# Side-chain replacements in a nanobody designed against TusA

The target is tRNA 2-thiouridine synthesizing protein A (TusA) from Rhodobacterales, a small sulfur carrier. The site is a helical surface together with the strands beside it. Nothing here was tested at the bench, and all structures and outcomes come from computation.

Target sequence: MTAGAEIDARGLLCPLPVLRLRKALLSLSPGARAVLIATDPAAIIDVPHFCAEAGHRLLGMQDRPDGARAYTVQRGPDPSPDIQTDMTP

Starting nanobody: EVQLVESGGGLVQPGGSLRLSCAASGRTSSIIAMGWFRQAPGQEREFVALIMKSTGRTDYSDSAKGRFTISRDNAKNTVYLQMNSLKPEDTGVYFCAAIVLRSGIHIYWGQGTQVTVSS

Predicted starting complex, target first:
Amino acid sequence: MTAGAEIDARGLLCPLPVLRLRKALLSLSPGARAVLIATDPAAIIDVPHFCAEAGHRLLGMQDRPDGARAYTVQRGPDPSPDIQTDMTP
Amino acid sequence: EVQLVESGGGLVQPGGSLRLSCAASGRTSSIIAMGWFRQAPGQEREFVALIMKSTGRTDYSDSAKGRFTISRDNAKNTVYLQMNSLKPEDTGVYFCAAIVLRSGIHIYWGQGTQVTVSS
Repeated sequence: MTAGAEIDARGLLCPLPVLRLRKALLSLSPGARAVLIATDPAAIIDVPHFCAEAGHRLLGMQDRPDGARAYTVQRGPDPSPDIQTDMTP
Repeated sequence: EVQLVESGGGLVQPGGSLRLSCAASGRTSSIIAMGWFRQAPGQEREFVALIMKSTGRTDYSDSAKGRFTISRDNAKNTVYLQMNSLKPEDTGVYFCAAIVLRSGIHIYWGQGTQVTVSS
């Protein structure tokens, strides 16, 4: 298995699934993947919205047999000043 | 790019029905799901219904379940929302959304169509 995180947020309602995803992504290196498992229907818009604002990439969403939906997110680059993470302009 | 055009909104009395349509055009081959969201004044946009292109699986909000039906015409890249037993709390602007998988997931929105449920 490659490095990554799985966040079980089944039964949690907005804003908790996205907050859990945000916390997990902060612990990952840029380019790493996390999978959020959520039952809240609002996640279908909350997750893409969060990814766009935070600079992450939502790679896919898959229905699960248990009725939840898995959201695969790739951590984007650090949102940093020009010195800390910027290797080029 | 995907363009979405909604139609079918209007003024209706409580208990009435409306059928919304959303036609997708442009780069529609990468659409993986289409759905409907709504926004009441002063509120955030909320989920109403979604249909997955490949499996046809539908999802509904609690408020829509049993009253609204989402369906799709694959040949026309068009989705419909049949809204029955409408209530004043269903009032709002209804937006069509297309979920696209190309290089990541992207959401495209229509302009919205007003639904008003009032005596």

Residues are numbered sequentially along each chain, not by an antibody scheme.

In the starting model, the binder's Phe37, Phe47, Leu50, Ile99, Ile107 and Trp109 cover a nonpolar patch formed by the target's Pro41, Ile44, Ile45 and Pro48. Ile105 in CDR3 pairs its backbone with that of target Leu58, and CDR2 adds salt bridges to target Asp63 and Arg69. Each design is made from the best design so far and compared with it. All replacements are in the binder.

## Design 1: Arg57 to Ser

Replacing Arg57 in CDR2 with Ser lowers predicted affinity. The arginine lies close to the like charge of target Arg69, but it also forms a salt bridge with target Asp63 and a hydrogen bond to the backbone of Gly67. Serine is uncharged and probably too short to reach either partner. The variant cannot be docked with confidence and is dropped.

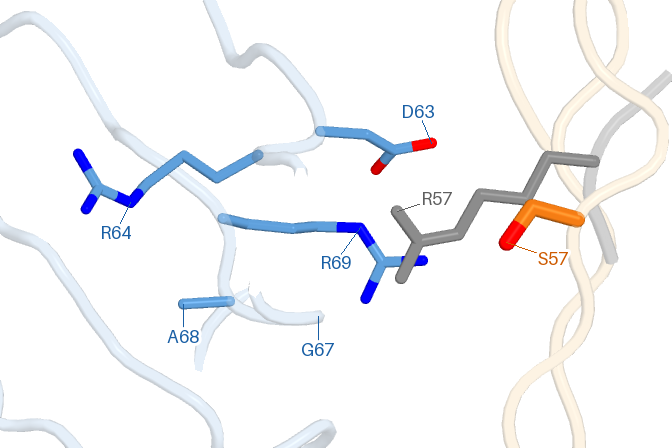
Arg57 to Ser near target Asp63, Gly67 and Arg69, with the old side chain gray, the new one orange and target residues blue. Each close-up shows one of several predicted models, with close polar atoms joined by dashes; the discussion ignores those that don't recur across predictions.

## Design 2: Ile107 to His

Ile107 to His, in CDR3, is expected to hurt binding. Isoleucine rests against target Pro48, and a polar, rigid imidazole may fit that nonpolar surface poorly. No reliable complex emerges to confirm this, and the starting design stands.

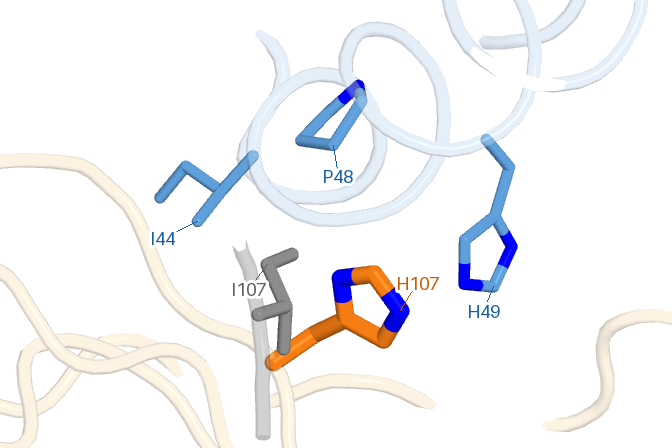
Ile107 to His beside target Ile44, Pro48 and His49.

## Design 3: Arg57 to Ser and Ser103 to Tyr

With Arg57 to Ser and Ser103 to Tyr together, predicted binding is weaker. The pair removes the CDR2 salt bridge to target Asp63 and puts a large ring where Ser103, in CDR3, hydrogen bonds to the target's own Arg57. The binder's placement becomes uncertain. Ser57 is already unfavorable alone, so the effect of tyrosine is unresolved, and neither is kept.

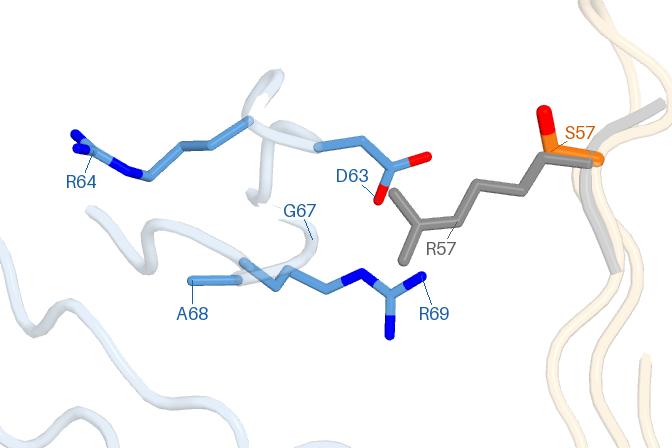
Arg57 to Ser near target Asp63, Gly67 and Arg69, with the variant laid onto the earlier design's pose.

## Design 4: Asp59 to Trp

Asp59 to Trp, in CDR2, is inferior by the score. Aspartate forms a salt bridge with target Arg69, whereas tryptophan has no charge and needs far more room. Either difference could matter, and the modelled complex is too uncertain to tell them apart. Asp59 stays.

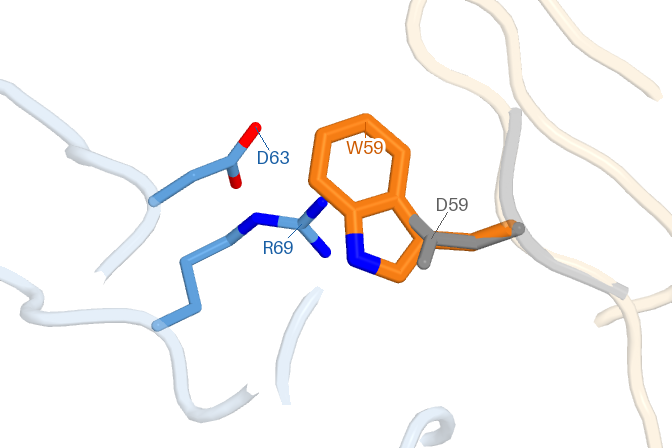
Asp59 to Trp near target Asp63 and Arg69, with the variant laid onto the earlier design's pose.

## Design 5: Ser103 to Gly and Gly104 to Glu

Predicted affinity is much higher with Ser103 to Gly and Gly104 to Glu, neighboring replacements in CDR3. Position 103 gives up its hydrogen bonds to target Arg57 and now only brushes that residue and Leu59. Position 104, formerly in marginal contact, gains a side chain that lies along target Arg57 and forms a salt bridge with it.

Charge pairing is a plausible source of the gain, and glycine may help the loop bend to allow it, but neither replacement is tested alone. Both are carried forward.

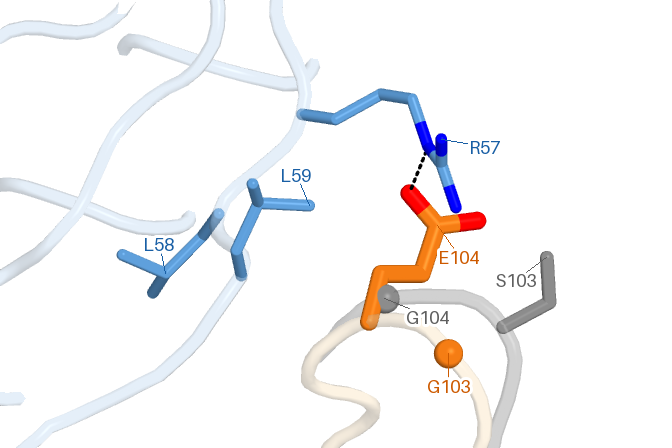
Ser103 to Gly and Gly104 to Glu beside target Arg57, Leu58 and Leu59.

## Design 6: Leu101 to Pro

Leu101 to Pro, in CDR3, is expected to hurt considerably. Leucine only grazes target Leu59, so lost contact hardly explains a variant with no dependable binding mode. Proline restricts the backbone and removes an amide hydrogen, which may distort the loop. The replacement is discarded.

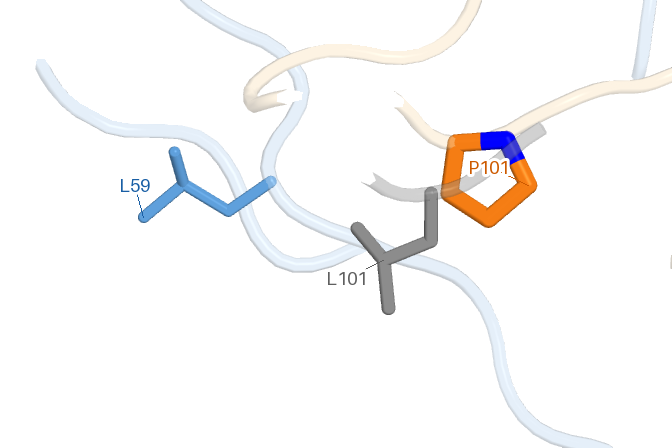
Leu101 to Pro near target Leu59.

## Design 7: Ile107 to Ala

Ile107 to Ala makes predicted binding stronger. Isoleucine sits against target Pro48, while alanine makes only light contact with Pro48 and Ile45. Elsewhere, binder Phe47 loses target Ile44, but three contacts appear: binder Ile32 with target Met61, Asp59 with Pro41, and Ile99 with Ile44.

A smaller side chain seems to let the rest of the binder settle against the target, which would also fit the result with histidine. This becomes the best design so far.

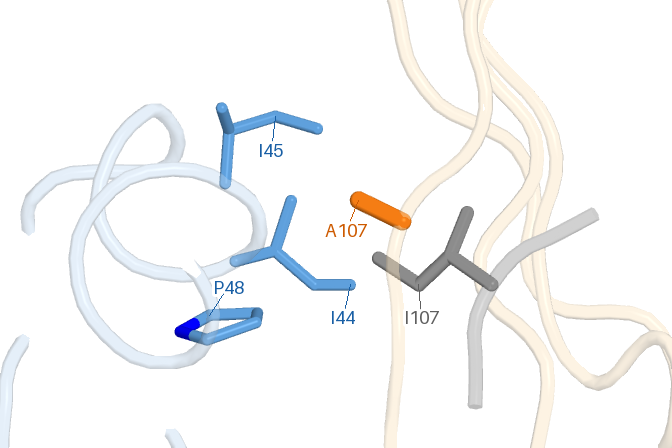
Ile107 to Ala beside target Ile44, Ile45 and Pro48.

## Design 8: Ile99 to Leu and Ala107 to Ile

Combining Ile99 to Leu with Ala107 to Ile, both in CDR3, gives lower predicted affinity. Leu99 keeps target Met61 but loses Ile44, and Ile107 presses on target Ile45 and Pro48. Binder Phe47 regains target Ile44 and the Gly103 backbone hydrogen bonds to target Arg57, while the new contacts of binder Ile32 and Asp59 vanish.

This largely reverses the rearrangement in design 7, consistent with renewed bulk at 107, although leucine may contribute. Neither replacement is retained.

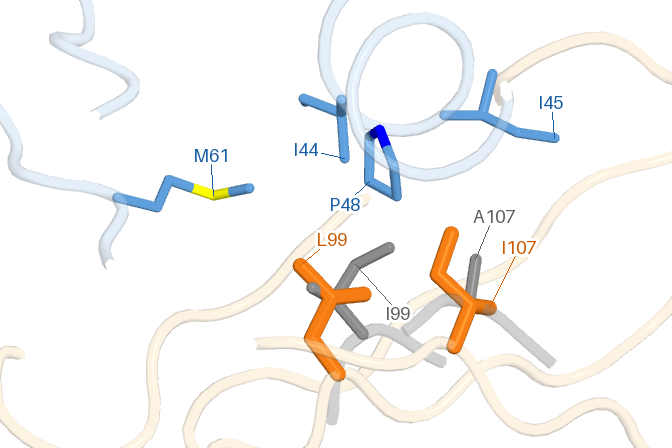
Ile99 to Leu and Ala107 to Ile among target Ile44, Ile45, Pro48 and Met61.

## Design 9: Met52 to Asn

Met52 to Asn, in CDR2, is far inferior by the score. Methionine lightly touches target Ile44, Asp63 and Arg69. Asparagine makes a hydrogen bond to Asp63, and binder Asp59 loses target Pro41.

The contacts do not fully explain so large a drop. A flexible nonpolar chain may cover this spot better than a short amide, whose hydrogen bond must compete with water. Met52 remains.

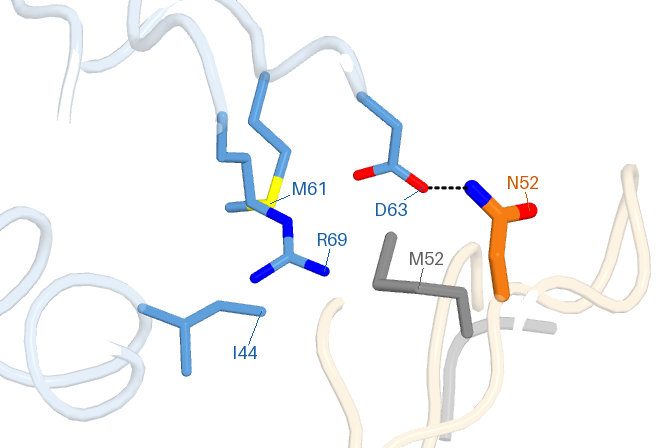
Met52 to Asn near target Ile44, Met61, Asp63 and Arg69.

## Design 10: Ile99 to Ala

Predicted binding is much stronger after Ile99 to Ala. Isoleucine spans target Ile44 and Met61, whereas alanine meets only Ile44. Binder Ile32 in CDR1 moves from Met61 to Ile44, framework Phe37 reaches target Ala42, and framework Arg45 hydrogen bonds to target His49. Binder Arg57 gives up its salt bridge with target Asp63.

Removing bulk apparently lets the target helix sit closer to the framework, which seems to outweigh the lost ion pair. This is now the best design so far.

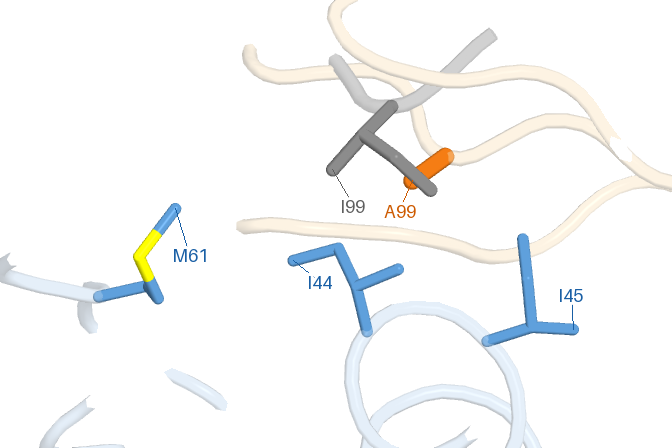
Ile99 to Ala beside target Ile44, Ile45 and Met61.

## Design 11: Ala99 to Leu

Ala99 to Leu lowers predicted affinity sharply. Leucine adds target Met61 to the Ile44 contact, binder Ile32 returns to Met61, and binder Arg57 again bridges to target Asp63. The contacts of binder Phe37 with target Ala42 and of binder Arg45 with target His49 are lost.

Leucine thus behaves much like isoleucine, suggesting that size matters more here than the position of the branch. Ala99 is kept.

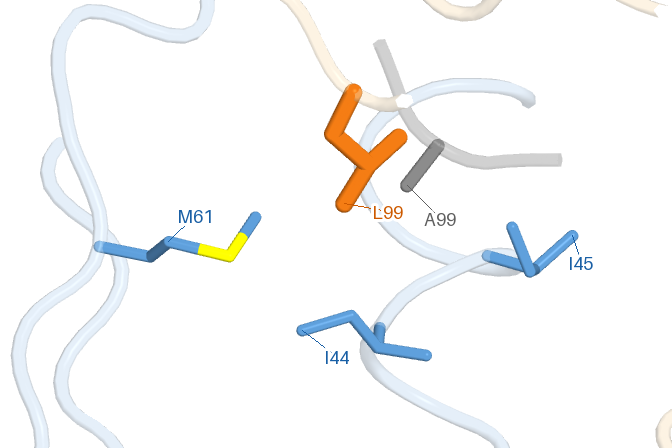
Ala99 to Leu beside target Ile44, Ile45 and Met61.

## Design 12: Asp59 to Tyr and Ala107 to Pro

Together, Asp59 to Tyr and Ala107 to Pro are expected to hurt substantially. Aspartate lies against target Pro41, but tyrosine finds no stable partner. Position 107 keeps target His49 and loses Pro48. The binder shifts, taking its Ile32 and Ala99 off target Ile44 and its Met52 off target Arg69.

This design alone cannot apportion the loss between the replacements. Both are dropped.

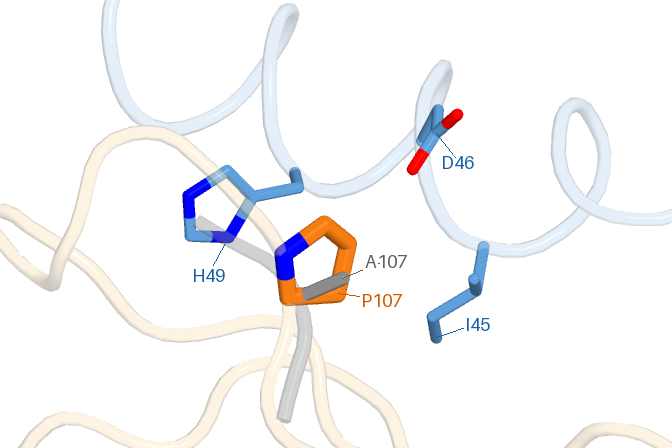
Ala107 to Pro near target Ile45, Asp46 and His49, with the old binder laid onto the new pose.

## Design 13: Ala107 to Pro

Ala107 to Pro alone leaves predicted affinity about the same. Proline keeps alanine's contacts with target Pro48 and His49 and adds Ala52, while binder Glu104 gains target Leu59. The compact ring appears to fit, but the extra contacts bring no clear benefit, so Ala107 stays.

The loss in design 12 therefore probably stems from Tyr59, alone or in combination with proline.

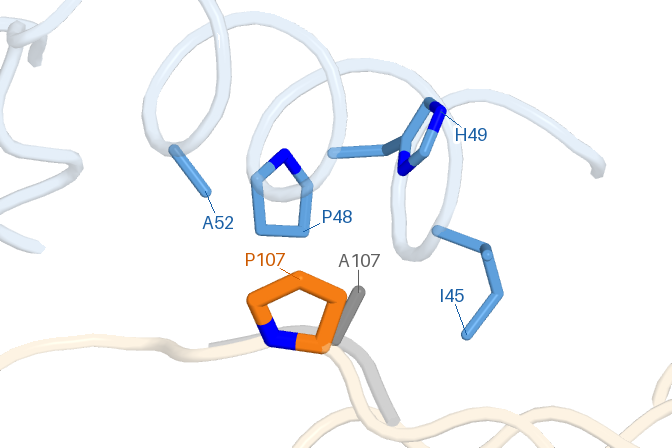
Ala107 to Pro beside target Ile45, Pro48, His49 and Ala52.

## Design 14: Ile105 to Arg

With Ile105 to Arg, in CDR3, predicted binding is far weaker. Isoleucine sits between the target's helix and strand, touching Ile44, Pro48, Leu58, Gly60 and Met61 while pairing its backbone with Leu58. Arginine holds none of these, probably because a long, charged chain is costly to bury in a nonpolar groove.

The binder moves and makes some new contacts, but its Glu104 no longer lies along target Arg57 and its Arg45 loses target His49. The design is set aside.

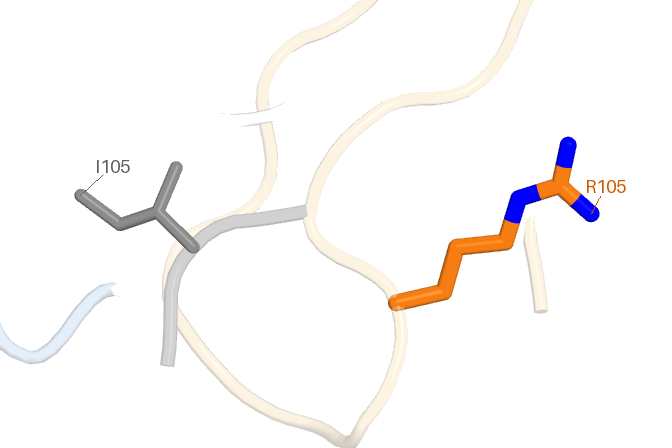
Ile105 to Arg, with the old binder laid onto the new pose and no target residue close enough to be drawn.

## Design 15: Arg57 to Trp and Ala107 to Ile

The pair Arg57 to Trp and Ala107 to Ile is markedly inferior by the score, and the complex cannot be modelled reliably. Tryptophan removes a positive charge near target Arg69 but introduces a large ring. Isoleucine restores bulk where alanine meets target Pro48 and His49. Design 7 gives reason to suspect isoleucine, but tryptophan's share is unknown. Neither is adopted.

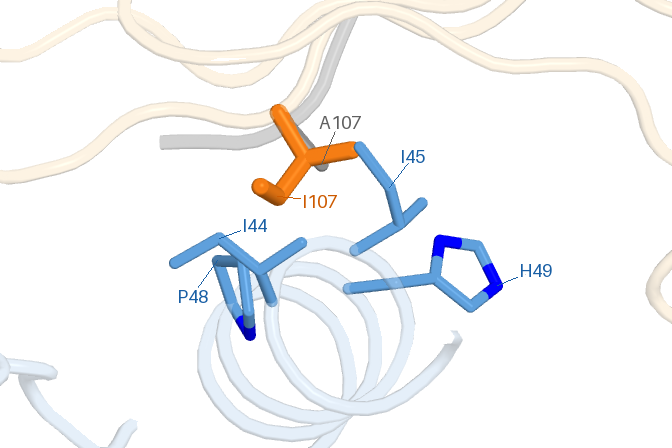
Ala107 to Ile near target Ile44, Ile45, Pro48 and His49, with the variant laid onto the earlier design's pose.

## Design 16: Asp59 to Thr

Predicted affinity is lower with Asp59 to Thr. Both residues touch target Pro41, and the only contact lost is the hydrogen bond from binder Arg45 to target His49, so local packing does not explain the result. Every replacement tried at 59 removes a negative charge, which may help offset the nearby binder Arg57 and target Arg69. Aspartate is retained.

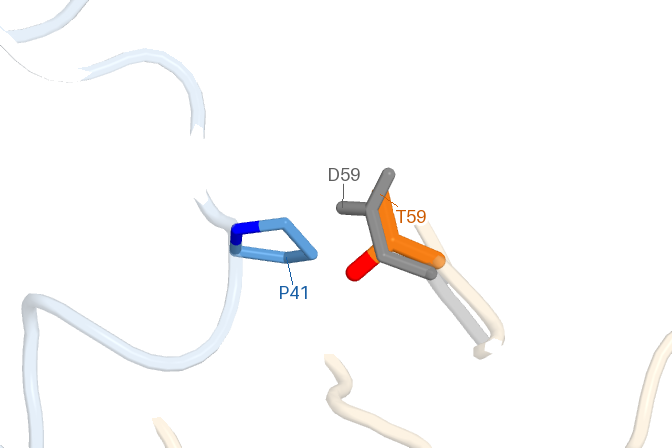
Asp59 to Thr beside target Pro41.

## Design 17: His106 to Phe

His106 to Phe, in CDR3, is expected to hurt severely. Histidine makes only slight contact with target Pro48, yet the phenylalanine variant has no trustworthy placement. The contacts offer no explanation, though the polar ring may support the loop's shape. His106 stays.

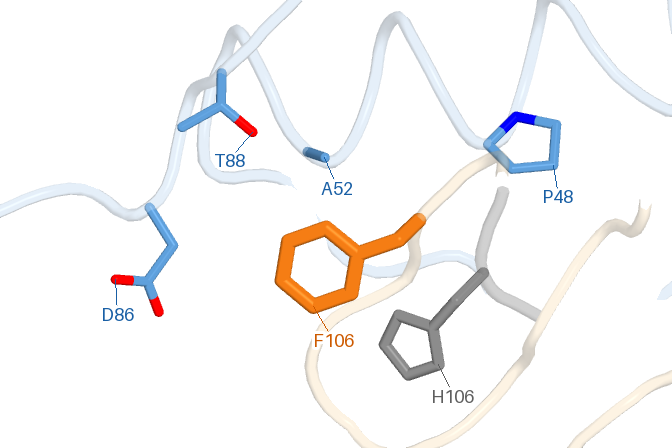
His106 to Phe near target Pro48, Ala52, Asp86 and Thr88.

## The resulting binder

Design 10 is the best overall, carrying Ile99 to Ala, Ser103 to Gly, Gly104 to Glu and Ile107 to Ala, all in CDR3. Its interface is modelled with confidence, and its predicted binding is much stronger than that of the starting nanobody.

Final sequence: EVQLVESGGGLVQPGGSLRLSCAASGRTSSIIAMGWFRQAPGQEREFVALIMKSTGRTDYSDSAKGRFTISRDNAKNTVYLQMNSLKPEDTGVYFCAAAVLRGEIHAYWGQGTQVTVSS

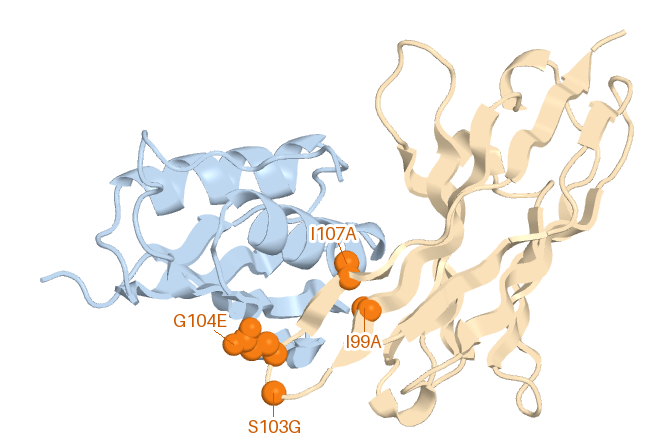
The final complex, with the target pale blue, the binder pale orange and side chains that differ from the start as orange spheres.

## What this target wants from a binder

The predictions favor close, nonpolar coverage of the target's Pro41, Ala42, Ile44, Ile45 and Pro48. The binder's Ile32, Ala33, Phe37, Phe47, Leu50, Ala97 and Trp109 supply much of it, and its Arg45 and Trp109 hydrogen bond to target His49, although none of these positions was varied. Small side chains at binder positions 99 and 107 appear to let this surface close, with alanine favored at both and proline tolerated at 107.

Along the target's strands, the models favor a nonpolar anchor at binder position 105, its backbone paired with target Leu58, and Gly103 together with an acidic Glu104 facing target Arg57. They also favor keeping the binder's Met52, Asp59 and His106.

The changes predicted to weaken binding are bulk at 99 or 107, a positive charge at 105, proline at 101, asparagine at 52, phenylalanine at 106 and the neutral residues tried at 59. Serine at binder position 57 is also disfavored, at least in the starting design. An added hydrogen bond or salt bridge is not enough if the fit around the target helix suffers.